Target, a glycosyl transferase from Bacillota (possibly one domain of it): MKHRIIAEKMITNTVPNDYKFFMFNGKMDSVMVCTNRASGHPTFRFYDKEWNRLLYQKPELEPESNVERPENYEKMIRIAEQLSENLVHMRVDLYNIDGQIYFGELTFFDQGGFDTDITLETDLKWGELMDLEKIK
Starting binder, a minibinder of 79 residues: MRRRRRRRRRRRRRRRRRRRLIFFENYLDDLPDVREDLERRVKNSPNPRARKIAKLDLKQIDAKYEKFVEEFEEEEEEQ
Everything below, structures and outcomes alike, was computed; no binding was measured in a laboratory.

The first mutant carried F23→M. F23 sits on the binder's first helix, and in the parent its aromatic ring lay among the target's I79, L83, L94, I101, Y102 and F103. The mutation is predicted to destabilize the complex, so the parent stayed as it was. M23 kept only I79 and I101, while the neighbouring N26 picked up a contact with the target's I5. Methionine is also nonpolar, so the likely loss is the broad aromatic surface that had filled this pocket.

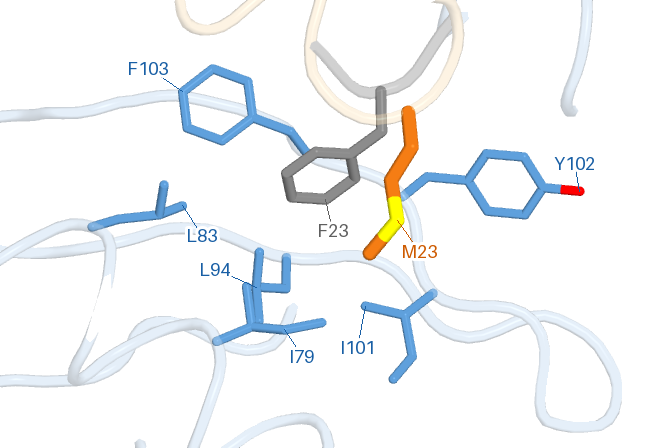
F23→M near the target's I79, L83, L94, I101, Y102 and F103, with the old side chain in gray, the new one in orange and the target in blue. Only one of the repeated predictions is pictured each time, with dashes for its possible hydrogen bonds; some don't hold up in repeat predictions, and the text doesn't count them.

Next came D30→I, two turns further along the same helix. The parent's D30 touched the target's F103 and hydrogen-bonded to the backbone of L106. The mutant ranked worse and was dropped. I30 still rested against F103, but the hydrogen bond was gone, and contacts made by the binder's I22, F23 and R41 thinned out as well. A plausible reading is that isoleucine, which has no polar group to offer, could not replace what the aspartate gave to L106.

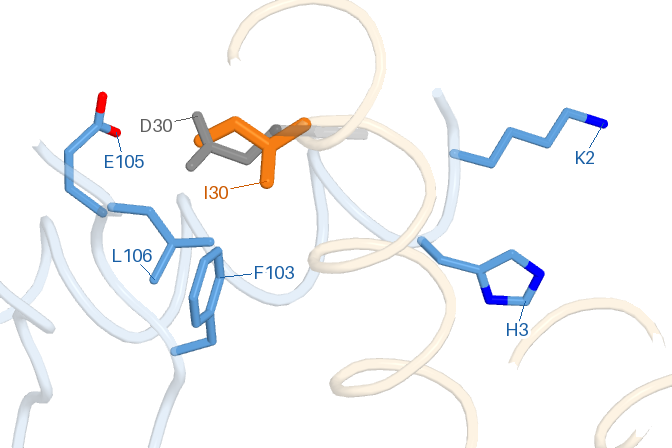
D30→I beside the target's K2, H3, F103, E105 and L106.

R19→H changed a residue near the start of helix 1. R19 had reached the target's Q100, both touching it and hydrogen-bonding to it. Predicted affinity was essentially unchanged, and the parent was kept. H19 let go of Q100 but found a hydrogen bond to the backbone of I101, along with contacts to I101 and Y102. One polar interaction seems to have been traded for another, which would fit the level result.

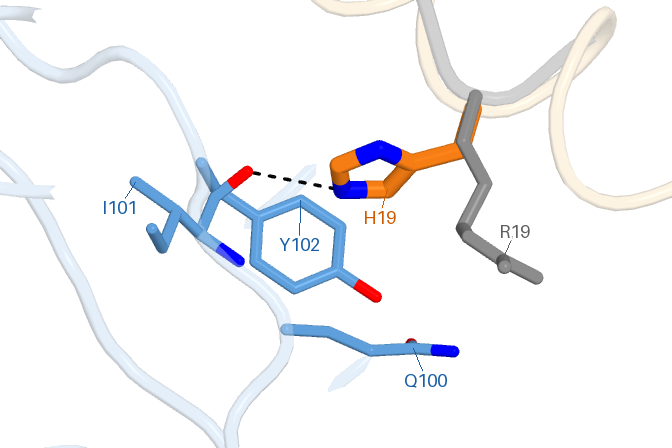
R19→H near the target's Q100, I101 and Y102.

Position 23 was then revisited with F23→E, putting a negative charge where the parent's phenylalanine met that same group of largely nonpolar target residues. The mutation is predicted to be harmful, and it was not kept. E23 held no lasting contact with the target, and nearby R19 and I22 lost contacts with Q100 and I5. A charged side chain is costly to bury among greasy neighbours, which probably explains why it did not take the phenylalanine's place.

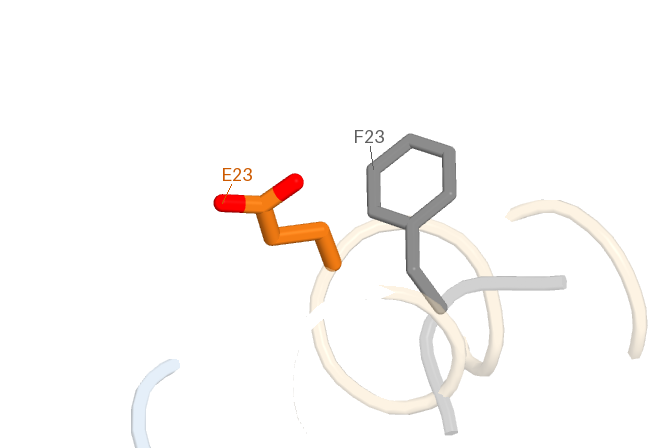
F23→E, with the old binder laid over the new pose; no target residue lies close enough to be drawn.

A50→Q moved to the second helix. A50 is small and did no more than graze the target's D110. The longer, polar glutamine is predicted to be harmless: the mutant ranked level with the parent, which was retained. Q50 brushed D110 and Q111 without settling firmly on either. With so little contact before or after, this position appears to sit at the margin of the interface.

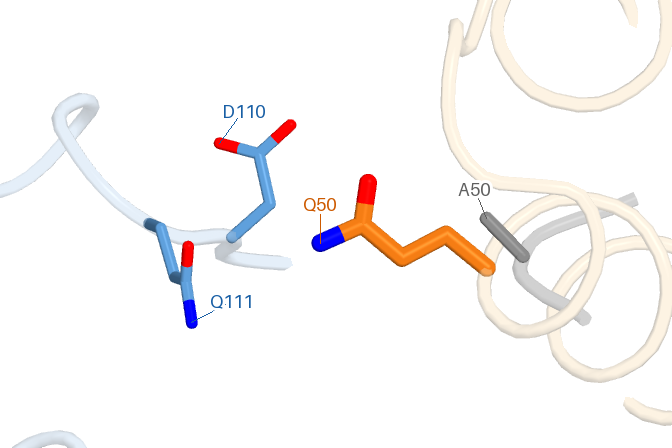
A50→Q near the target's D110 and Q111.

In the next mutant, D33→W, an acidic residue on helix 1 gave way to a large aromatic one. D33 had formed a salt bridge with K2, close to the target's N-terminus. The modelled interface neither improved nor deteriorated to any clear degree, and D33 stayed in the parent. W33 gave up the salt bridge and lay against M1 instead. The new nonpolar contact may roughly have paid for the lost pairing of charges.

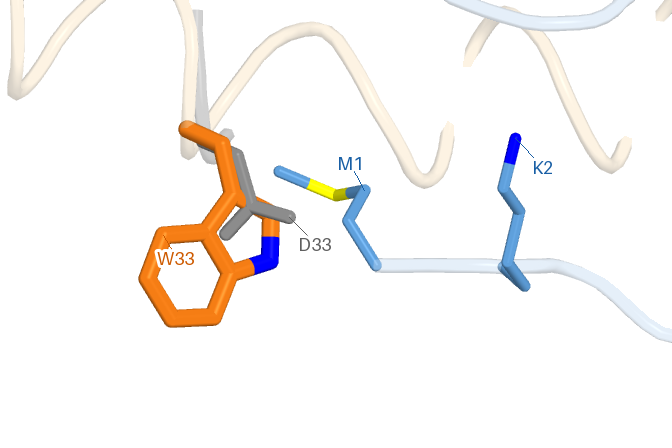
D33→W near the target's M1 and K2.

S45→G altered the loop joining the two helices. S45 came only marginally within reach of the target's Q111. The mutant performed on a par with the parent, so the change was not carried forward. G45 kept the same faint contact with Q111. Glycine can make a loop more flexible, but there was no sign here of a cost or a benefit, as one might expect where the side chain contributes so little.

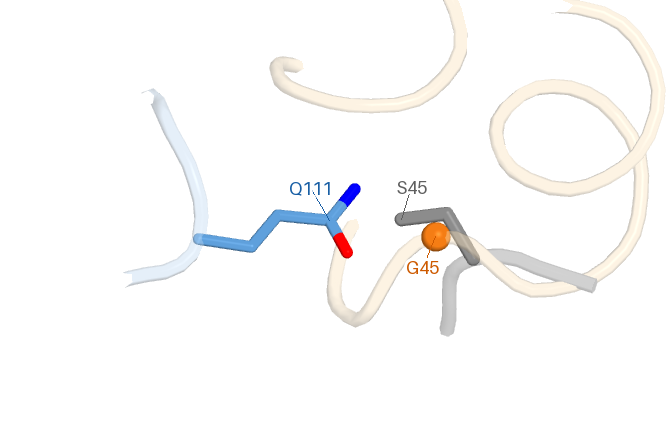
S45→G near the target's Q111.

L38→F enlarged a nonpolar residue towards the end of helix 1. In the parent, L38 rested on the target's F108. The mutation is predicted to destabilize the complex, and leucine was kept. F38 did hold on to F108 and even reached M90, yet losses appeared around it: F23 no longer met I101, V34 came away from F108, and R41 lost its hydrogen bond to the F108 backbone. The bulkier ring may simply have been too large to fit without disturbing its neighbours.

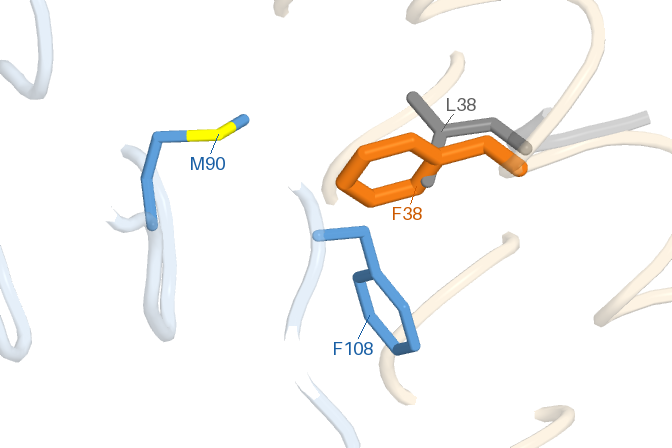
L38→F near the target's M90 and F108.

With L31→E, a nonpolar helix 1 residue became a negatively charged one. L31 had made only slight contact with the target's L106, so there was little direct interaction to lose. Even so, predicted affinity was far lower, and the parent was kept. The model no longer gave a dependable placement of the binder, so the new contacts cannot be read. The old contact is too slight to account for so large a drop; perhaps the charge upset the binder's own packing, but the contacts do not show this.

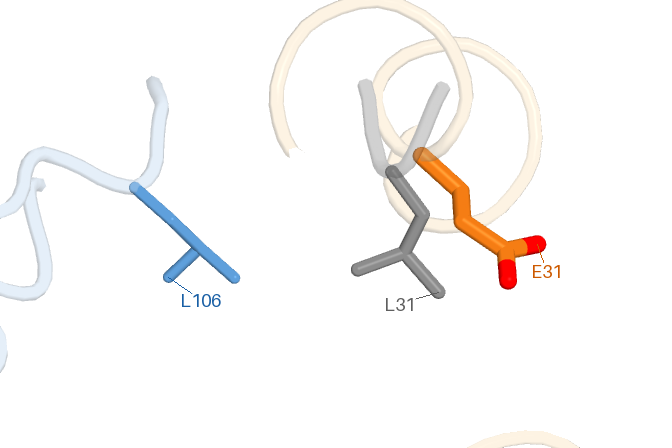
L31→E near the target's L106.

F23→L tried a third replacement for the phenylalanine, this time a branched nonpolar side chain. The parent's F23 still had its full set of neighbours, from I79 and L83 to F103. The mutant ranked worse, leaving F23 in place. L23 kept F103 alone, although Y27 gained a hydrogen bond to the backbone of L83. Like methionine, leucine is greasy but lacks an aromatic ring, so nonpolar character by itself does not seem to be enough here.

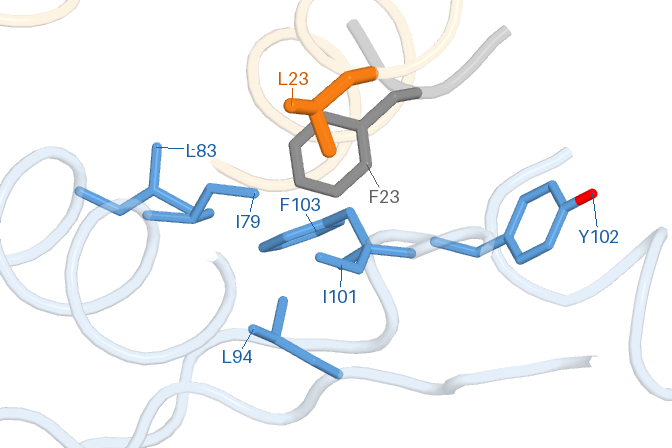
F23→L near the target's I79, L83, L94, I101, Y102 and F103.

V34→P put a proline in the middle of helix 1. V34 had packed against the target's L106 and F108. The outcome was a large predicted loss, and the mutation was discarded. No trustworthy arrangement of the complex emerged, so there are no new contacts to interpret. Proline is a poor fit inside a helix, and a disrupted helix is the likeliest cause, since it could displace much more than this one side chain.

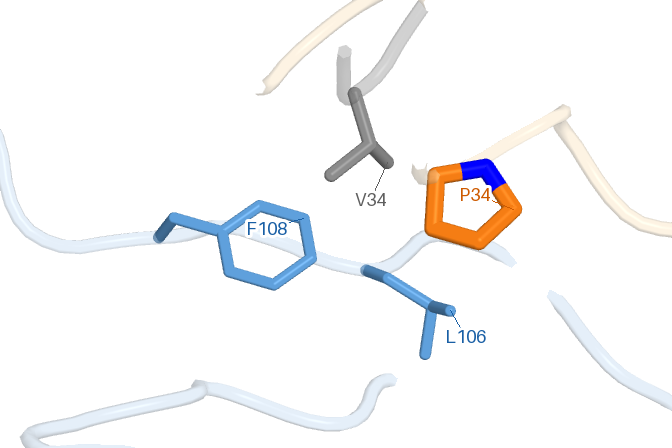
V34→P near the target's L106 and F108.

I53→E made a similar switch from greasy to charged, now on helix 2. I53 had nestled against the target's V88 and L132. This mutation is predicted to be severely harmful, and the parent kept its isoleucine. Here too the model failed to settle on a credible complex. The probable reason is that a negative charge is badly matched to the nonpolar surroundings the isoleucine had occupied.

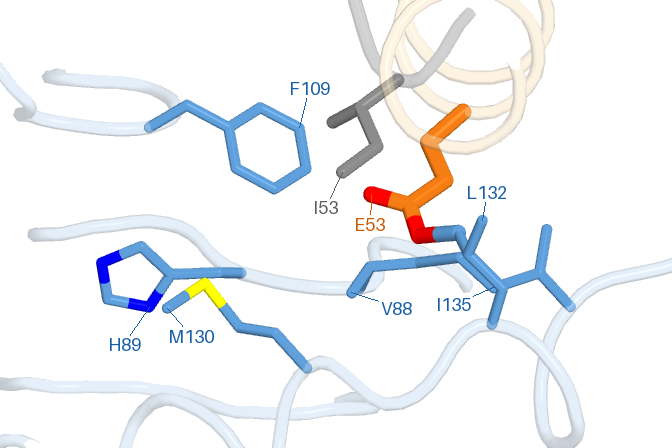
I53→E near the target's V88, H89, F109, M130, L132 and I135.

D33→R returned to the position where tryptophan had been tried, and reversed the charge. The parent's D33 was paired with the target's K2, so an arginine would place two positive charges near each other. The mutation is nevertheless predicted to stabilize the complex, and R33 became part of the parent from here on. R33 did lie near K2, but it also formed a hydrogen bond to the backbone of L106. That new bond may outweigh both the lost salt bridge and the repulsion.

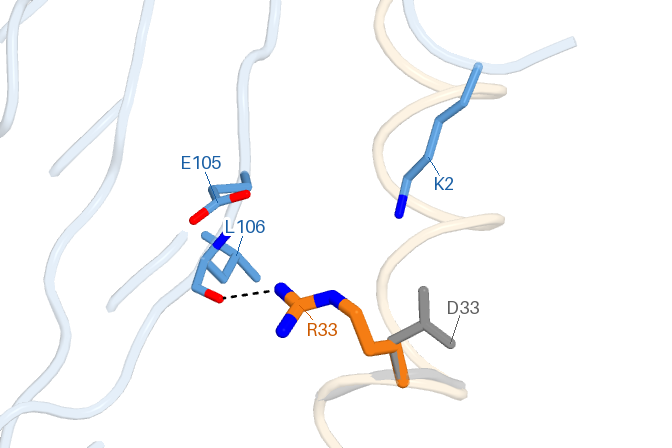
D33→R near the target's K2, E105 and L106.

The new parent was then tested at the same site with R33→Q, which removes the positive charge but keeps a polar side chain. What stood to be lost was the arginine's hydrogen bond to the L106 backbone. Predicted affinity was lower, so R33 stayed. Q33 made no durable contact with the target, though N26 gained one with H3. Glutamine is shorter than arginine, which may be why it did not recover the bond to L106.

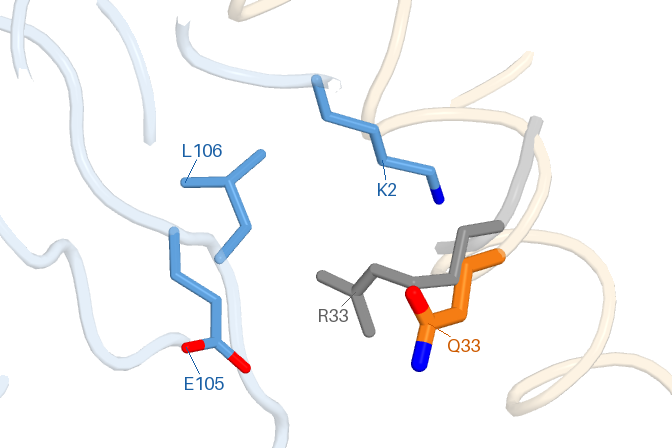
R33→Q near the target's K2, E105 and L106.

On the parent carrying R33, K64→L replaced a charged residue on helix 2 with a nonpolar one. K64 had hydrogen-bonded to the backbone of the target's Q82 and E85, and had also lain against L87. The mutant ranked better, and L64 joined R33 in the parent. L64 kept L87 but gave up both hydrogen bonds. Elsewhere, Y27 now hydrogen-bonded to the backbone of L83 and Q60 to that of E85, and I53 touched F108, while R19, V34 and L56 each lost a contact. Leucine probably suits the greasy L87 better than lysine does, though the shifts around it may matter as much.

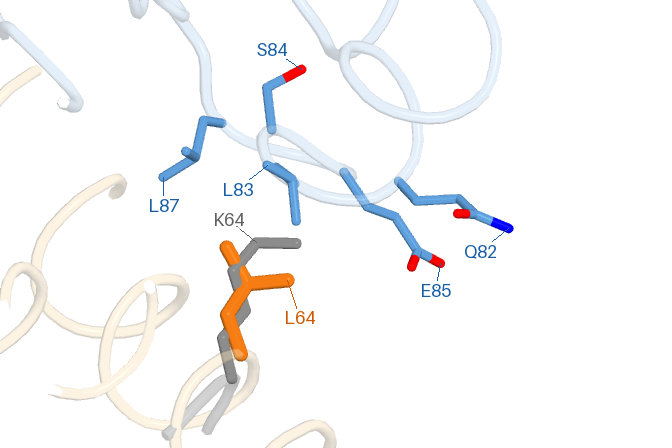
K64→L near the target's Q82, L83, S84, E85 and L87.

L38→F was tried again, now on the parent with R33 and L64. L38 still sat against F108. The mutation is predicted to be strongly harmful, a heavier loss than on the earlier parent, and L38 was retained. F38 again met both M90 and F108, while I53 lost F108 and L56 lost V88. As before, the extra contact did not make up for the larger ring, which fits the idea that space is tight here.

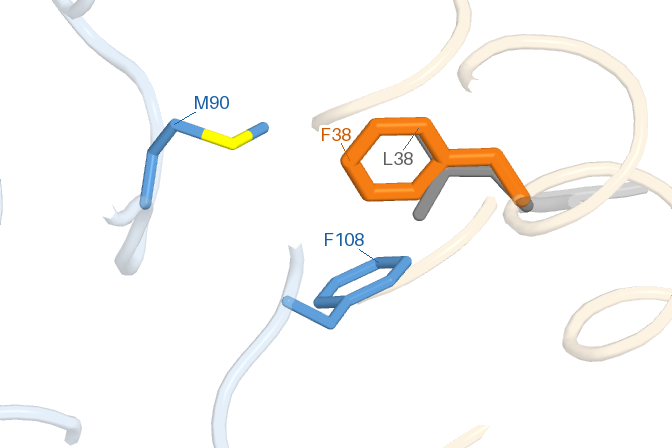
L38→F near the target's M90 and F108, on the parent carrying R33 and L64.

The overall best design is therefore the starting binder with D33→R/K64→L, and it is predicted to be far better than the start: MRRRRRRRRRRRRRRRRRRRLIFFENYLDDLPRVREDLERRVKNSPNPRARKIAKLDLKQIDALYEKFVEEFEEEEEEQ

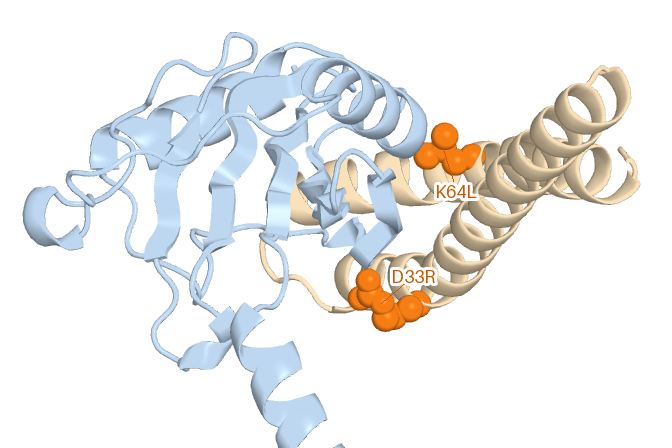
The whole final complex, with the target in pale blue, the binder in pale orange and the side chains that differ from the start as orange spheres.

What the predictions favor for this target is a two-helix binder with a greasy core and well-placed polar contacts around it. On helix 1, position 23 wants an aromatic ring among I79, L83, L94, I101, Y102 and F103: methionine, leucine and glutamate all fell short of phenylalanine. Position 38 wants leucine against F108, since phenylalanine was worse on both parents. Position 30 favors aspartate, which can hydrogen-bond to the L106 backbone. At position 33, arginine did best, apparently through its own bond to L106; aspartate and tryptophan ranked about level with each other, and glutamine lost ground to arginine.

On helix 2, position 53 needs a nonpolar side chain near V88, and position 64 did better with leucine than lysine beside L87, even at the cost of hydrogen bonds. The final model also shows Y27, R41, D57, Q60 and F68 making sizeable contacts, but these were never varied, so their importance is only suggested.

The things to avoid are charge at positions 23, 31 and 53, proline within helix 1 at position 34, and extra bulk at position 38. Positions 19, 45 and 50 tolerated the single change tried at each, which makes them reasonable places to adjust other properties, with the caution that one harmless substitution does not promise that others will be.